# Designing an antibody against a bacterial YcfA-like protein

The target is a bacterial YcfA-like protein: MTKIDKLIARLLAKPKDLTFDELVAIFKSFGFEVGNKGKTSGSRVEFYSEELDISFYTHKPHPSSIVKSYVIKEVIVFLKEKELL

Our starting antibody Fv, numbered sequentially along each chain: VH: DVQLQESGPSLVKPSQTLSLTCSVTGDSLTSKIWSWIRKFPGNRLEYMGYVYGEVVRYYNPSLKSRISITRDTSKNQYYLDLNSVTTEDTATYYCANGKPGYWGQGTLVTVSA VL: DIVLTQSPATLSVTPGNSVSLSCRASQSVSNKLHWYQQKSHESPRLLIKYASTLESGIPSRFRGRGRGTRFRLSINSVETEDFGMYFCQQTFSRPWTFGGGTKLEIK

Modelled complex:
Amino acid sequence: MTKIDKLIARLLAKPKDLTFDELVAIFKSFGFEVGNKGKTSGSRVEFYSEELDISFYTHKPHPSSIVKSYVIKEVIVFLKEKELL
Amino acid sequence: DVQLQESGPSLVKPSQTLSLTCSVTGDSLTSKIWSWIRKFPGNRLEYMGYVYGEVVRYYNPSLKSRISITRDTSKNQYYLDLNSVTTEDTATYYCANGKPGYWGQGTLVTVSA
Amino acid sequence: DIVLTQSPATLSVTPGNSVSLSCRASQSVSNKLHWYQQKSHESPRLLIKYASTLESGIPSRFRGRGRGTRFRLSINSVETEDFGMYFCQQTFSRPWTFGGGTKLEIK
């Protein structure tokens, strides 16, 4: 198993300690780019695939770097609905 | 501009594995769909599958477990392996980039005893 | 699988006249329908993407229309370089599929 395969397996286990950097790495492995929506929002994040013309929107976790459980569930649903999982 | 070039054998015996290479210049293999498509005698086109990003693979169910598409980013190449070929796999094979997009020139592969 | 039915199978035309080619999908593909031209001994060339968007470098005599299940490719004032095969492709639902083609030939 590759490093990214282990990370995806970790995501699917719905962990309580997934970091935002790990989430970014997961989305990049599925061909997404990461960016901010508008310069003044600060914490708003878009994961965008130009090739597939789809986006997932979320916010950076704050003050910790840990992604909240409901976001992990939403990510899993999104990836399955887009047939990427 | 992106250029795609297919290479590999033009003749394969039944039951063997057909292996083809697509060499890509002018772009990297990241962030785009990189496909294999074949054209049978009689002008029927079949979309075989693709790689996308680091982890996304798609294979046409009609090819089941016979197909594998892999890549080597250090060589800027991606590959088709089609196992257990029969004469019905005789076709011109194209690599292609995009959804929709650009195609290579194609390579005829004949499966014959 | 979504089946794309192209008609007519062959279309004979005198250069200078206009033609229209049909592609019908077995179920809705929204606007995810694309048109390719393939001349003898050449690779397919993208003409129209997303039903109606002309690809860069394609002459404006080509026009695509349609949405859902019915699509048409029009060529105004056919030129001798336009003869060959035309295929539609859907990318709405995997497996992505192609139509059987329309051969455009000189009358």
């Amino acid at each position: 198993m590759t490093k990214i395969d282990k990370l995806i397996a970790r995501l699917l286990a719905k962990p309580k300690d997934l970091t935002f950097d790990e989430l970014v790495a997961i989305f990049k492995s599925f061909g997404f780019e990461v960016g901010n929506k508008g310069k003044t929002s600060g914490s708003r994040v878009e994961f965008y695939s130009e090739e597939l013309d789809i986006s997932f929107y979320t916010h950076k976790p704050h003050p910790s770097s840990i992604v909240k459980s409901y976001v992990i569930k939403e990510v899993i649903v999104f990836l399955k609905e887009k047939e990427l999982l | 501009d992106v250029q795609l070039q297919e290479s590999g054998p033009s003749l394969v015996k039944p039951s063997q594995t057909l292996s083809l290479t697509c060499s890509v210049t002018g772009d990297s293999l990241t962030s785009k769909i990189w496909s294999w498509i074949r054209k049978f005698p009689g002008n029927r086109l079949e979309y075989m599958g693709y790689v996308y990003g680091e982890v996304v693979r798609y294979y046409n169910p009609s090819l089941k477990s016979r197909i594998s598409i892999t890549r080597d980013t250090s060589k800027n190449q991606y590959y088709l392996d089609l196992n257990s070929v029969t004469t019905e796999d005789t076709a011109t094979y194209y690599c292609a980039n995009g959804k929709p997009g650009y195609w290579g020139q194609g390579t005829l592969v004949t499966v014959s005893a | 699988d979504i089946v794309l039915t192209q008609s007519p199978a062959t279309l004979s035309v005198t250069p200078g006249n206009s033609v229209s080619l049909s592609c019908r999908a077995s179920q809705s593909v929204s606007n995810k329908l694309h048109w390719y031209q393939q001349k003898s001994h050449e690779s397919p060339r993208l003409l129209i993407k997303y039903a109606s968007t002309l690809e860069s470098g394609i002459p404006s005599r080509f026009r695509g229309r349609g949405r859902g299940t019915r699509f048409r490719l029009s060529i105004n004032s056919v030129e001798t370089e336009d003869f060959g095969m035309y295929f539609c492709q859907q990318t709405f639902s995997r497996p992505w599929t192609f139509g059987g083609g329309t051969k455009l030939e000189i009358k």

Every structure and binding outcome here comes from prediction, and nothing has been measured.

## Round 1

What should we expect of heavy-chain S31Y + G53N relative to the parent, our best design so far? Binding is predicted to be severely impaired.

Both original residues only graze the target, around its G31, and the variant cannot be placed reliably. Perhaps larger side chains lack room there, though either mutation could be responsible. We keep the parent.

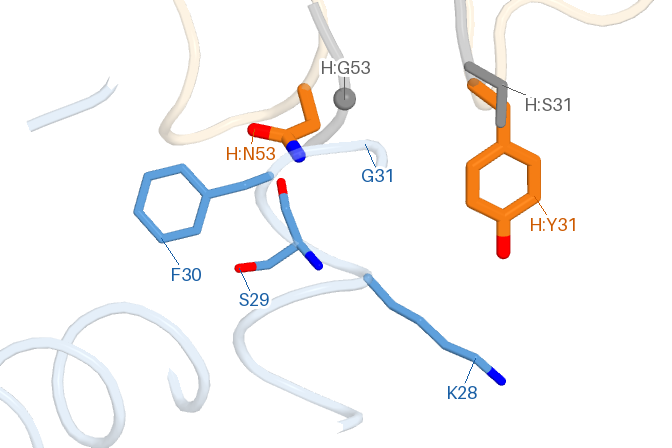
Heavy-chain S31Y + G53N laid onto the parent's pose, with old side chains gray, new ones orange and target K28, S29, F30 and G31 blue. These views use one predicted model apiece and draw its polar contacts as dashes; the discussion ignores those that don't recur across predictions.

## Round 2

Does heavy-chain Y52W + light-chain R94P give the target a stronger partner? No, a far weaker one is predicted, and the parent stays.

Heavy-chain Y52 rests against target G31, E51 and L52, hydrogen bonding to S49 and the G31 backbone. Light-chain R94 forms a salt bridge with target E83. Tryptophan lacks the hydroxyl and proline the charge, which may be why no dependable complex emerges.

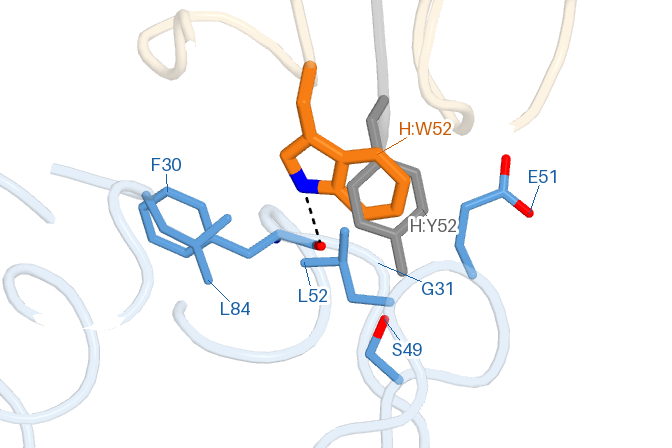
Heavy-chain Y52W among target F30, G31, S49, E51, L52 and L84.

## Round 3

Does heavy-chain I33V + light-chain R94N compromise binding? No, it is a predicted improvement, and we carry both mutations forward.

The smaller valine still touches target E51 and bonds to it through the backbone. The asparagine gives up the salt bridge to target E83 but hydrogen bonds to that side chain. Elsewhere, heavy-chain Y52 gains contact with target F30, and the heavy-chain K99 backbone bonds to target E51. The fit may be closer, but we cannot credit either mutation alone.

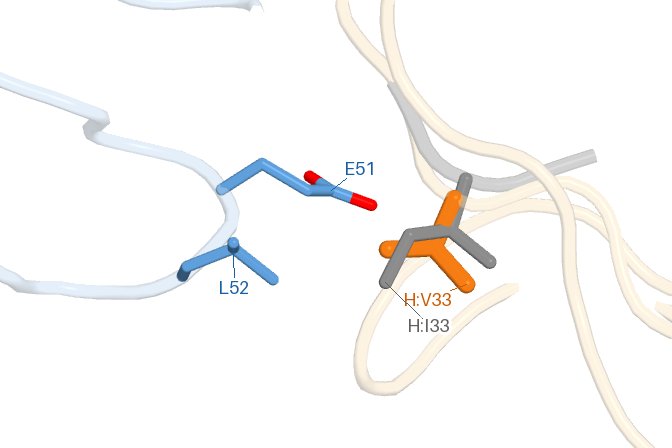
Heavy-chain I33V beside target E51 and L52.

## Round 4

Has binding improved with heavy-chain Y52I + G98N? No, predicted binding has declined steeply, so neither mutation is kept.

Isoleucine cannot supply tyrosine's hydrogen bonds to target G31 and S49, and asparagine adds bulk where glycine just brushes target E51. The modelled complex is too uncertain to show new contacts.

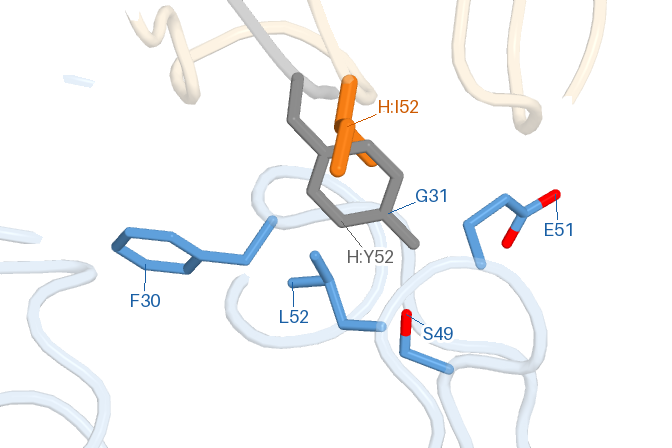
Heavy-chain Y52I with target F30, G31, S49, E51 and L52.

## Round 5

Say we build in heavy-chain K32Y + Y52N: gain, loss or no real change? A large predicted loss, and the parent stands.

The parent's lysine lies against target E51, and its tyrosine spans target F30, G31, E51 and L52. The variant has no trustworthy placement, possibly because it loses both a positive charge beside an acid and a broad aromatic surface.

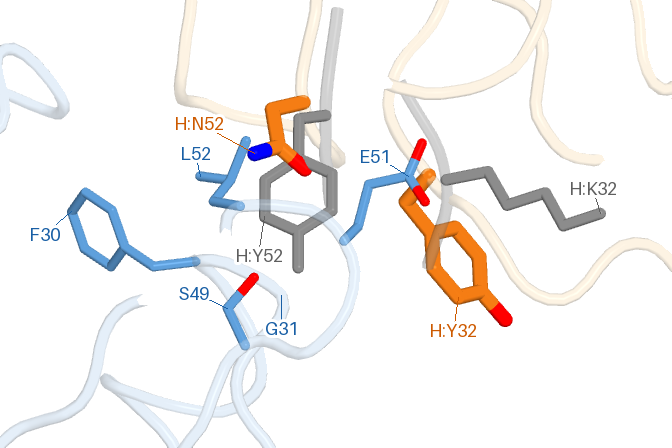
Heavy-chain K32Y + Y52N laid onto the parent's pose, near target F30, G31, S49, E51 and L52.

## Round 6

Where does light-chain Y50R land relative to the parent? Far below it in predicted binding, so it is set aside.

The tyrosine makes only glancing contact with target E51. Arginine near an acid sounds attractive, yet in this parent it leaves the binding arrangement unresolved. The contacts do not explain why.

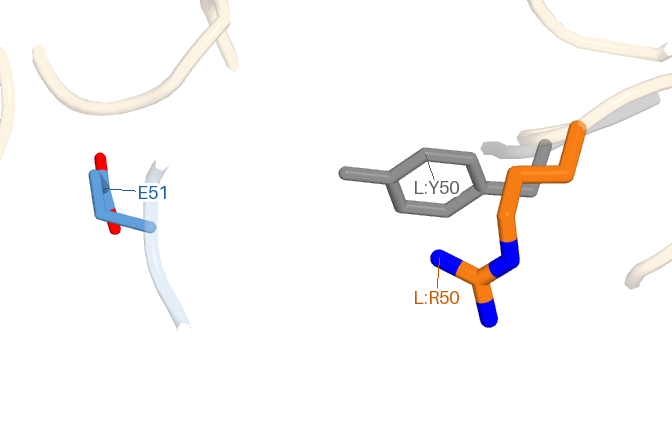
Light-chain Y50R near target E51.

## Round 7

What is the expected outcome of heavy-chain Y52Q + light-chain N94P? Binding is likely much impaired, and we retain the parent.

No reliable complex is modelled. Glutamine can hydrogen bond but has no ring to lay against target E51 and L52, while proline cannot reproduce asparagine's bond to target E83. Either loss could matter.

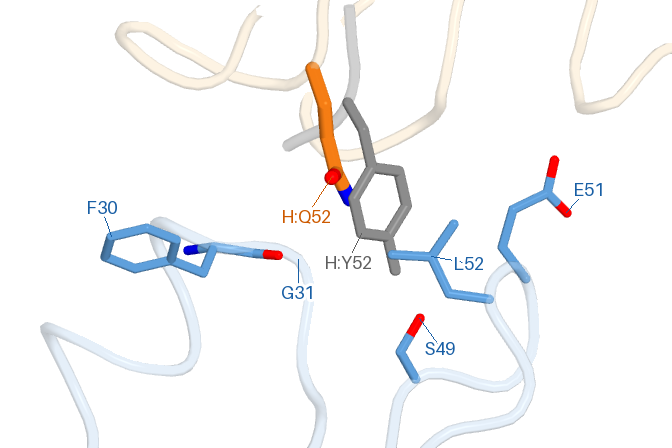
Heavy-chain Y52Q laid onto the parent's pose, with target F30, G31, S49, E51 and L52.

## Round 8

Would heavy-chain Y52F + E54Y make a stronger partner? No, a weaker one by prediction, so we leave both behind.

Lacking the hydroxyl, phenylalanine loses the bonds to target G31 and S49 and sits against target F30, L52 and L84. The antibody shifts, and the new tyrosine leaves target S29 for D5, I8, F30 and L84. Heavy-chain T30 and S31 gain bonds to target S29, but heavy-chain V33 and V55 lose their backbone bonds to the target. The new contacts apparently do not repay those lost.

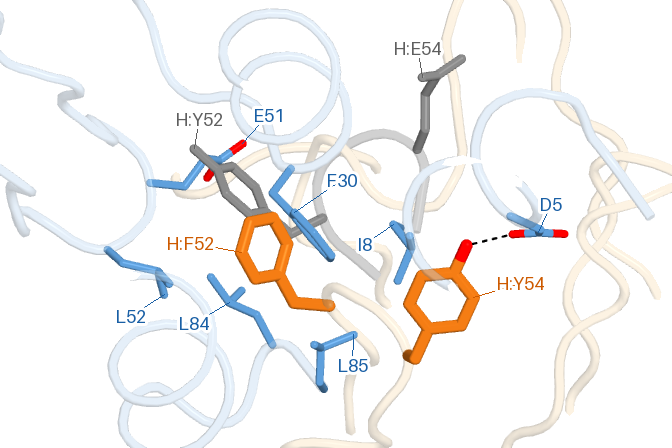
Heavy-chain Y52F + E54Y among target D5, I8, F30, E51, L52 and L84.

## Round 9

Does heavy-chain Y52T + light-chain N94F compromise binding? Yes, badly, according to the prediction. The parent remains.

Threonine is probably too short to bridge target G31 and S49, and phenylalanine's side chain cannot hydrogen bond to target E83. With no credible placement for the variant, these explanations stay tentative.

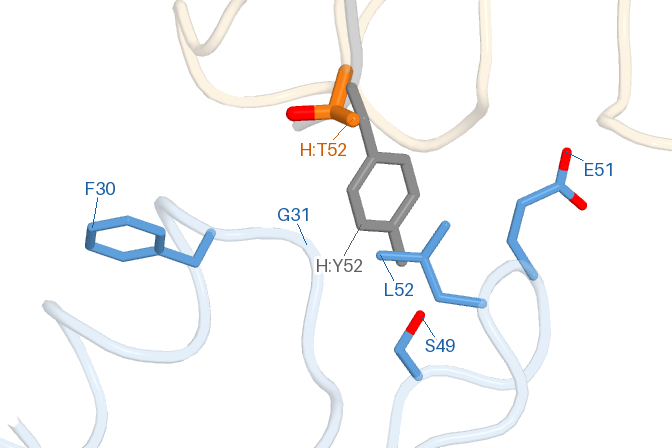
Heavy-chain Y52T laid onto the parent's pose, beside target F30, G31, S49, E51 and L52.

## Round 10

Does the heavy-chain V55H + G98Y version bind better? No, computed binding falls sharply, and we discard it.

The valine nestles against target I8, S29 and F30, a largely hydrophobic helical patch that may not suit the larger, more polar histidine. Tyrosine could also crowd the spot where glycine skims target E51. How this variant would dock is unclear.

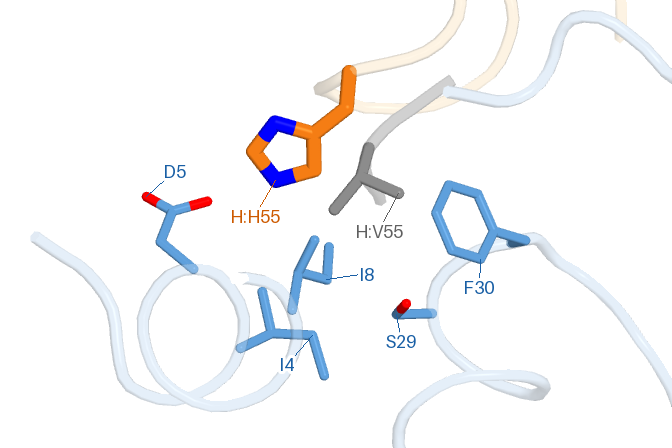
Heavy-chain V55H facing target I4, D5, I8, S29 and F30.

## Round 11

Suppose we introduce heavy-chain W34S: gain, loss or no real change? A predicted gain, giving us a new parent.

Neither tryptophan nor serine holds a lasting contact with the target, and the only contact that changes is heavy-chain Y52 parting from target F30. The contacts do not explain the gain, though removing a bulky ring might let the neighboring loops settle differently.

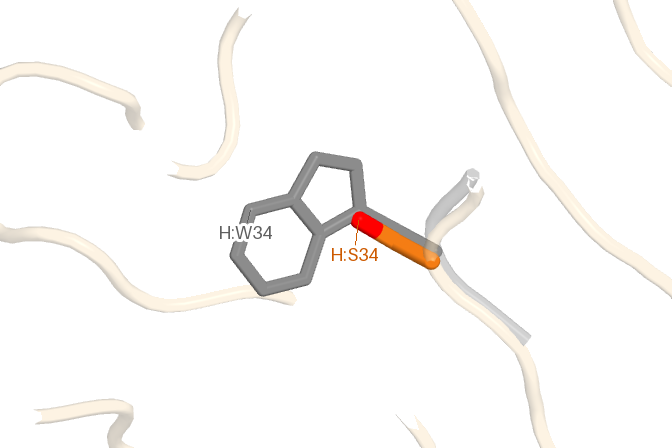
Heavy-chain W34S, with no target residue close enough to draw.

## Round 12

Where does heavy-chain Y52N + G53D land? Its predicted binding is far below the parent's, and it goes no further.

The ring lying against target G31, E51 and L52 disappears, and a charged side chain replaces a glycine close to target S29 and G31. Lost packing or crowding could account for the absence of a convincing complex.

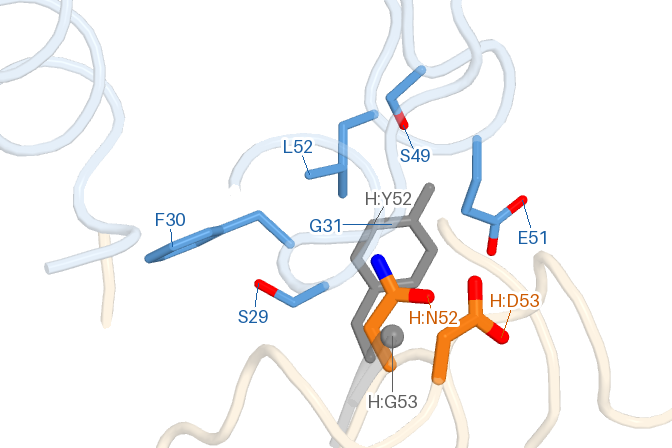
Heavy-chain Y52N + G53D laid onto the parent's pose, near target S29, G31, S49, E51 and L52.

## Round 13

What should we expect from heavy-chain K99L + light-chain Y50R? Binding is predicted to improve, and both mutations join the parent.

Leucine keeps the backbone bond to target E51 and adds packing against it. Where tyrosine had no persistent contact, arginine forms a salt bridge with target D53. Light-chain K32 also gains bonds to the backbone of target L52 and D53.

Why does Y50R fare so differently from round 6? Removing the lysine might relieve repulsion between positive charges, but heavy-chain W34S has also arrived since then. The arginine's value seems to depend on its surroundings.

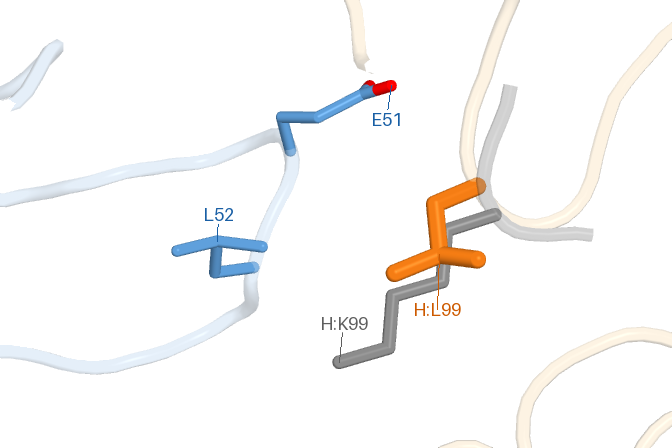
Heavy-chain K99L beside target E51 and L52.

## Round 14

Does light-chain S93R + W96F give the target a stronger partner? Yes, a stronger one is predicted, and we adopt both mutations.

Serine only brushes target E83, whereas the longer arginine reaches the backbone of target E81 and donates a hydrogen bond. Neither aromatic residue at light-chain 96 contacts the target consistently. The new bond is a plausible cause, but the smaller ring could help indirectly.

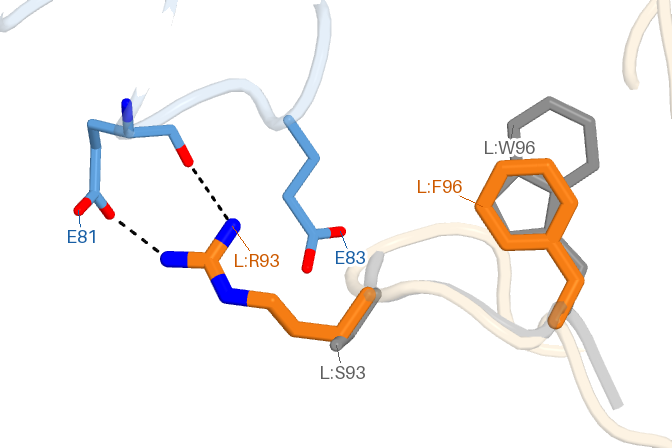
Light-chain S93R + W96F with target E81 and E83.

## Round 15

Does light-chain R50Y + N94R compromise binding? Yes, the predicted damage is large, so neither reversion is kept.

Tyrosine still touches target D53 but cannot form the salt bridge, and light-chain K32 loses its bonds to target L52 and D53. The new arginine preserves contact with target E83 and adds a bond to its backbone, without a salt bridge. The losses around target D53 look the likelier cause, though they are not isolated.

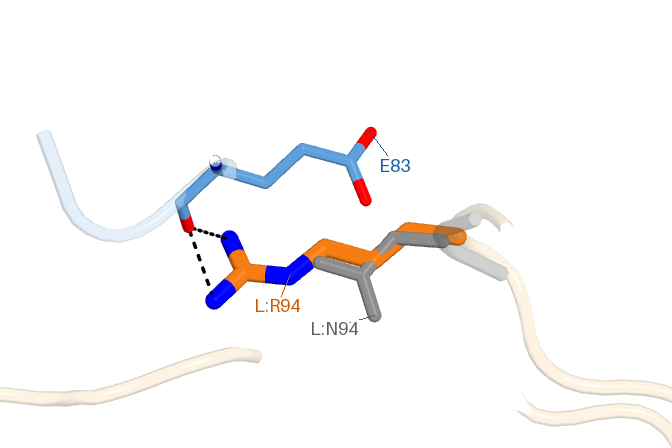
Light-chain N94R beside target E83.

## Round 16

Has heavy-chain Y52T + V55M improved binding? No, modelled binding has declined greatly, and the parent holds.

Threonine scarcely reaches target E51 and L52, and the bonds to target G31 and S49 vanish. Methionine loses valine's hold on target I8, S29 and F30. The antibody shifts and picks up other contacts, but heavy-chain K32 loses its packing against target E51 and heavy-chain V33 its bond there. The original pair probably helps set the orientation.

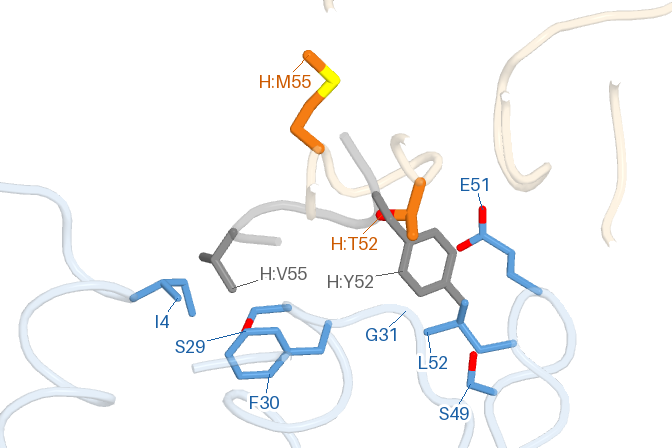
Heavy-chain Y52T + V55M among target I4, S29, F30, G31, S49, E51 and L52.

## Round 17

Say we add heavy-chain L99Y + light-chain R93F: gain, loss or no real change? A large computed loss, so we stay with the parent.

Tyrosine keeps the backbone bond to target E51 and presses against target E51 and L52. Phenylalanine, however, forfeits the bond to target E81, and light-chain K32 lets go of the target backbone. These losses may outweigh both the added packing and a new bond from light-chain N94 to target E83.

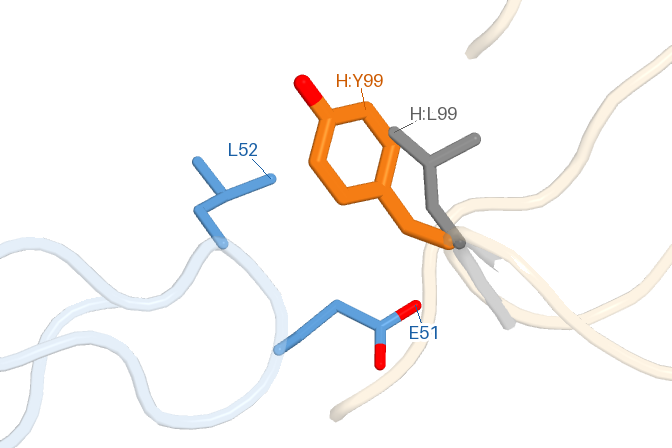
Heavy-chain L99Y next to target E51 and L52.

## Round 18

Where does heavy-chain V56M land relative to the parent? Far below it in the prediction, and valine stays.

Both side chains lie against target F30 and L84, and the only contact lost is light-chain N94's packing against target E83. That hardly explains so large a drop. A compact, branched side chain may simply fit better than a long, flexible one.

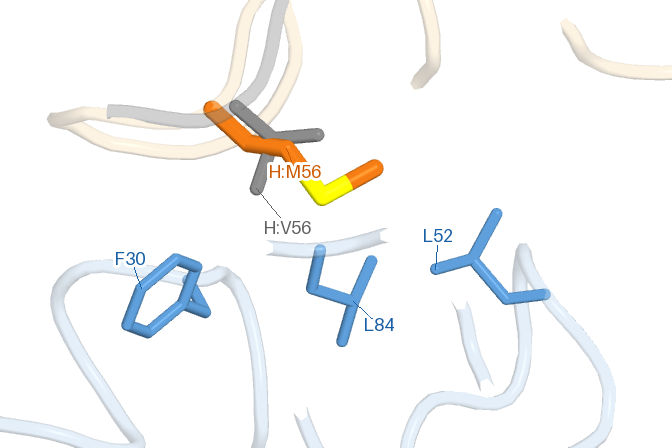
Heavy-chain V56M with target F30, L52 and L84.

## What does this target want?

The best design carries heavy-chain I33V + W34S + K99L and light-chain Y50R + S93R + R94N + W96F, and is predicted to bind far better than the start.

Its sequence: VH: DVQLQESGPSLVKPSQTLSLTCSVTGDSLTSKVSSWIRKFPGNRLEYMGYVYGEVVRYYNPSLKSRISITRDTSKNQYYLDLNSVTTEDTATYYCANGLPGYWGQGTLVTVSA VL: DIVLTQSPATLSVTPGNSVSLSCRASQSVSNKLHWYQQKSHESPRLLIKRASTLESGIPSRFRGRGRGTRFRLSINSVETEDFGMYFCQQTFRNPFTFGGGTKLEIK

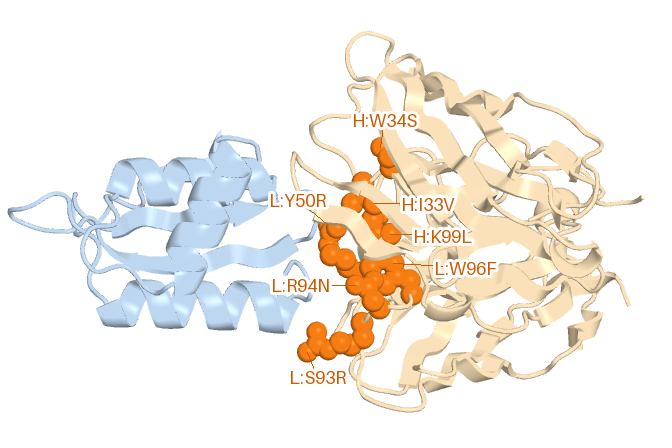
The whole final complex, with the target pale blue, the antibody pale orange and side chains that differ from the start as orange spheres.

The predictions favor tyrosine at heavy-chain 52, with its ring against target G31, E51 and L52 and its hydroxyl bridging G31 and S49. Every replacement fares worse, although each comes with a second mutation. Nearby, they favor compact valines at heavy-chain 55 and 56 against target I8, F30 and L84, while the backbones of heavy-chain E54 and V55 bond to target S29.

The target's acidic stretches are best served, in these models, by hydrogen bond donors and well-placed positive charge. Target E51 lies against heavy-chain K32 and accepts backbone bonds from heavy-chain V33 and L99. Target D53 pairs with light-chain R50, supported by light-chain K32, though that arginine is favored only in designs that also have heavy-chain S34 and L99. Light-chain R93 reaches the backbone of target E81, and neutral light-chain N94 suits target E83.

The predictions argue against methionine at heavy-chain 56. On the weaker evidence of paired mutations, they also discourage enlarging heavy-chain G53, V55 or G98, putting proline or phenylalanine at light-chain 94, and trading light-chain R50 or R93 for aromatic rings.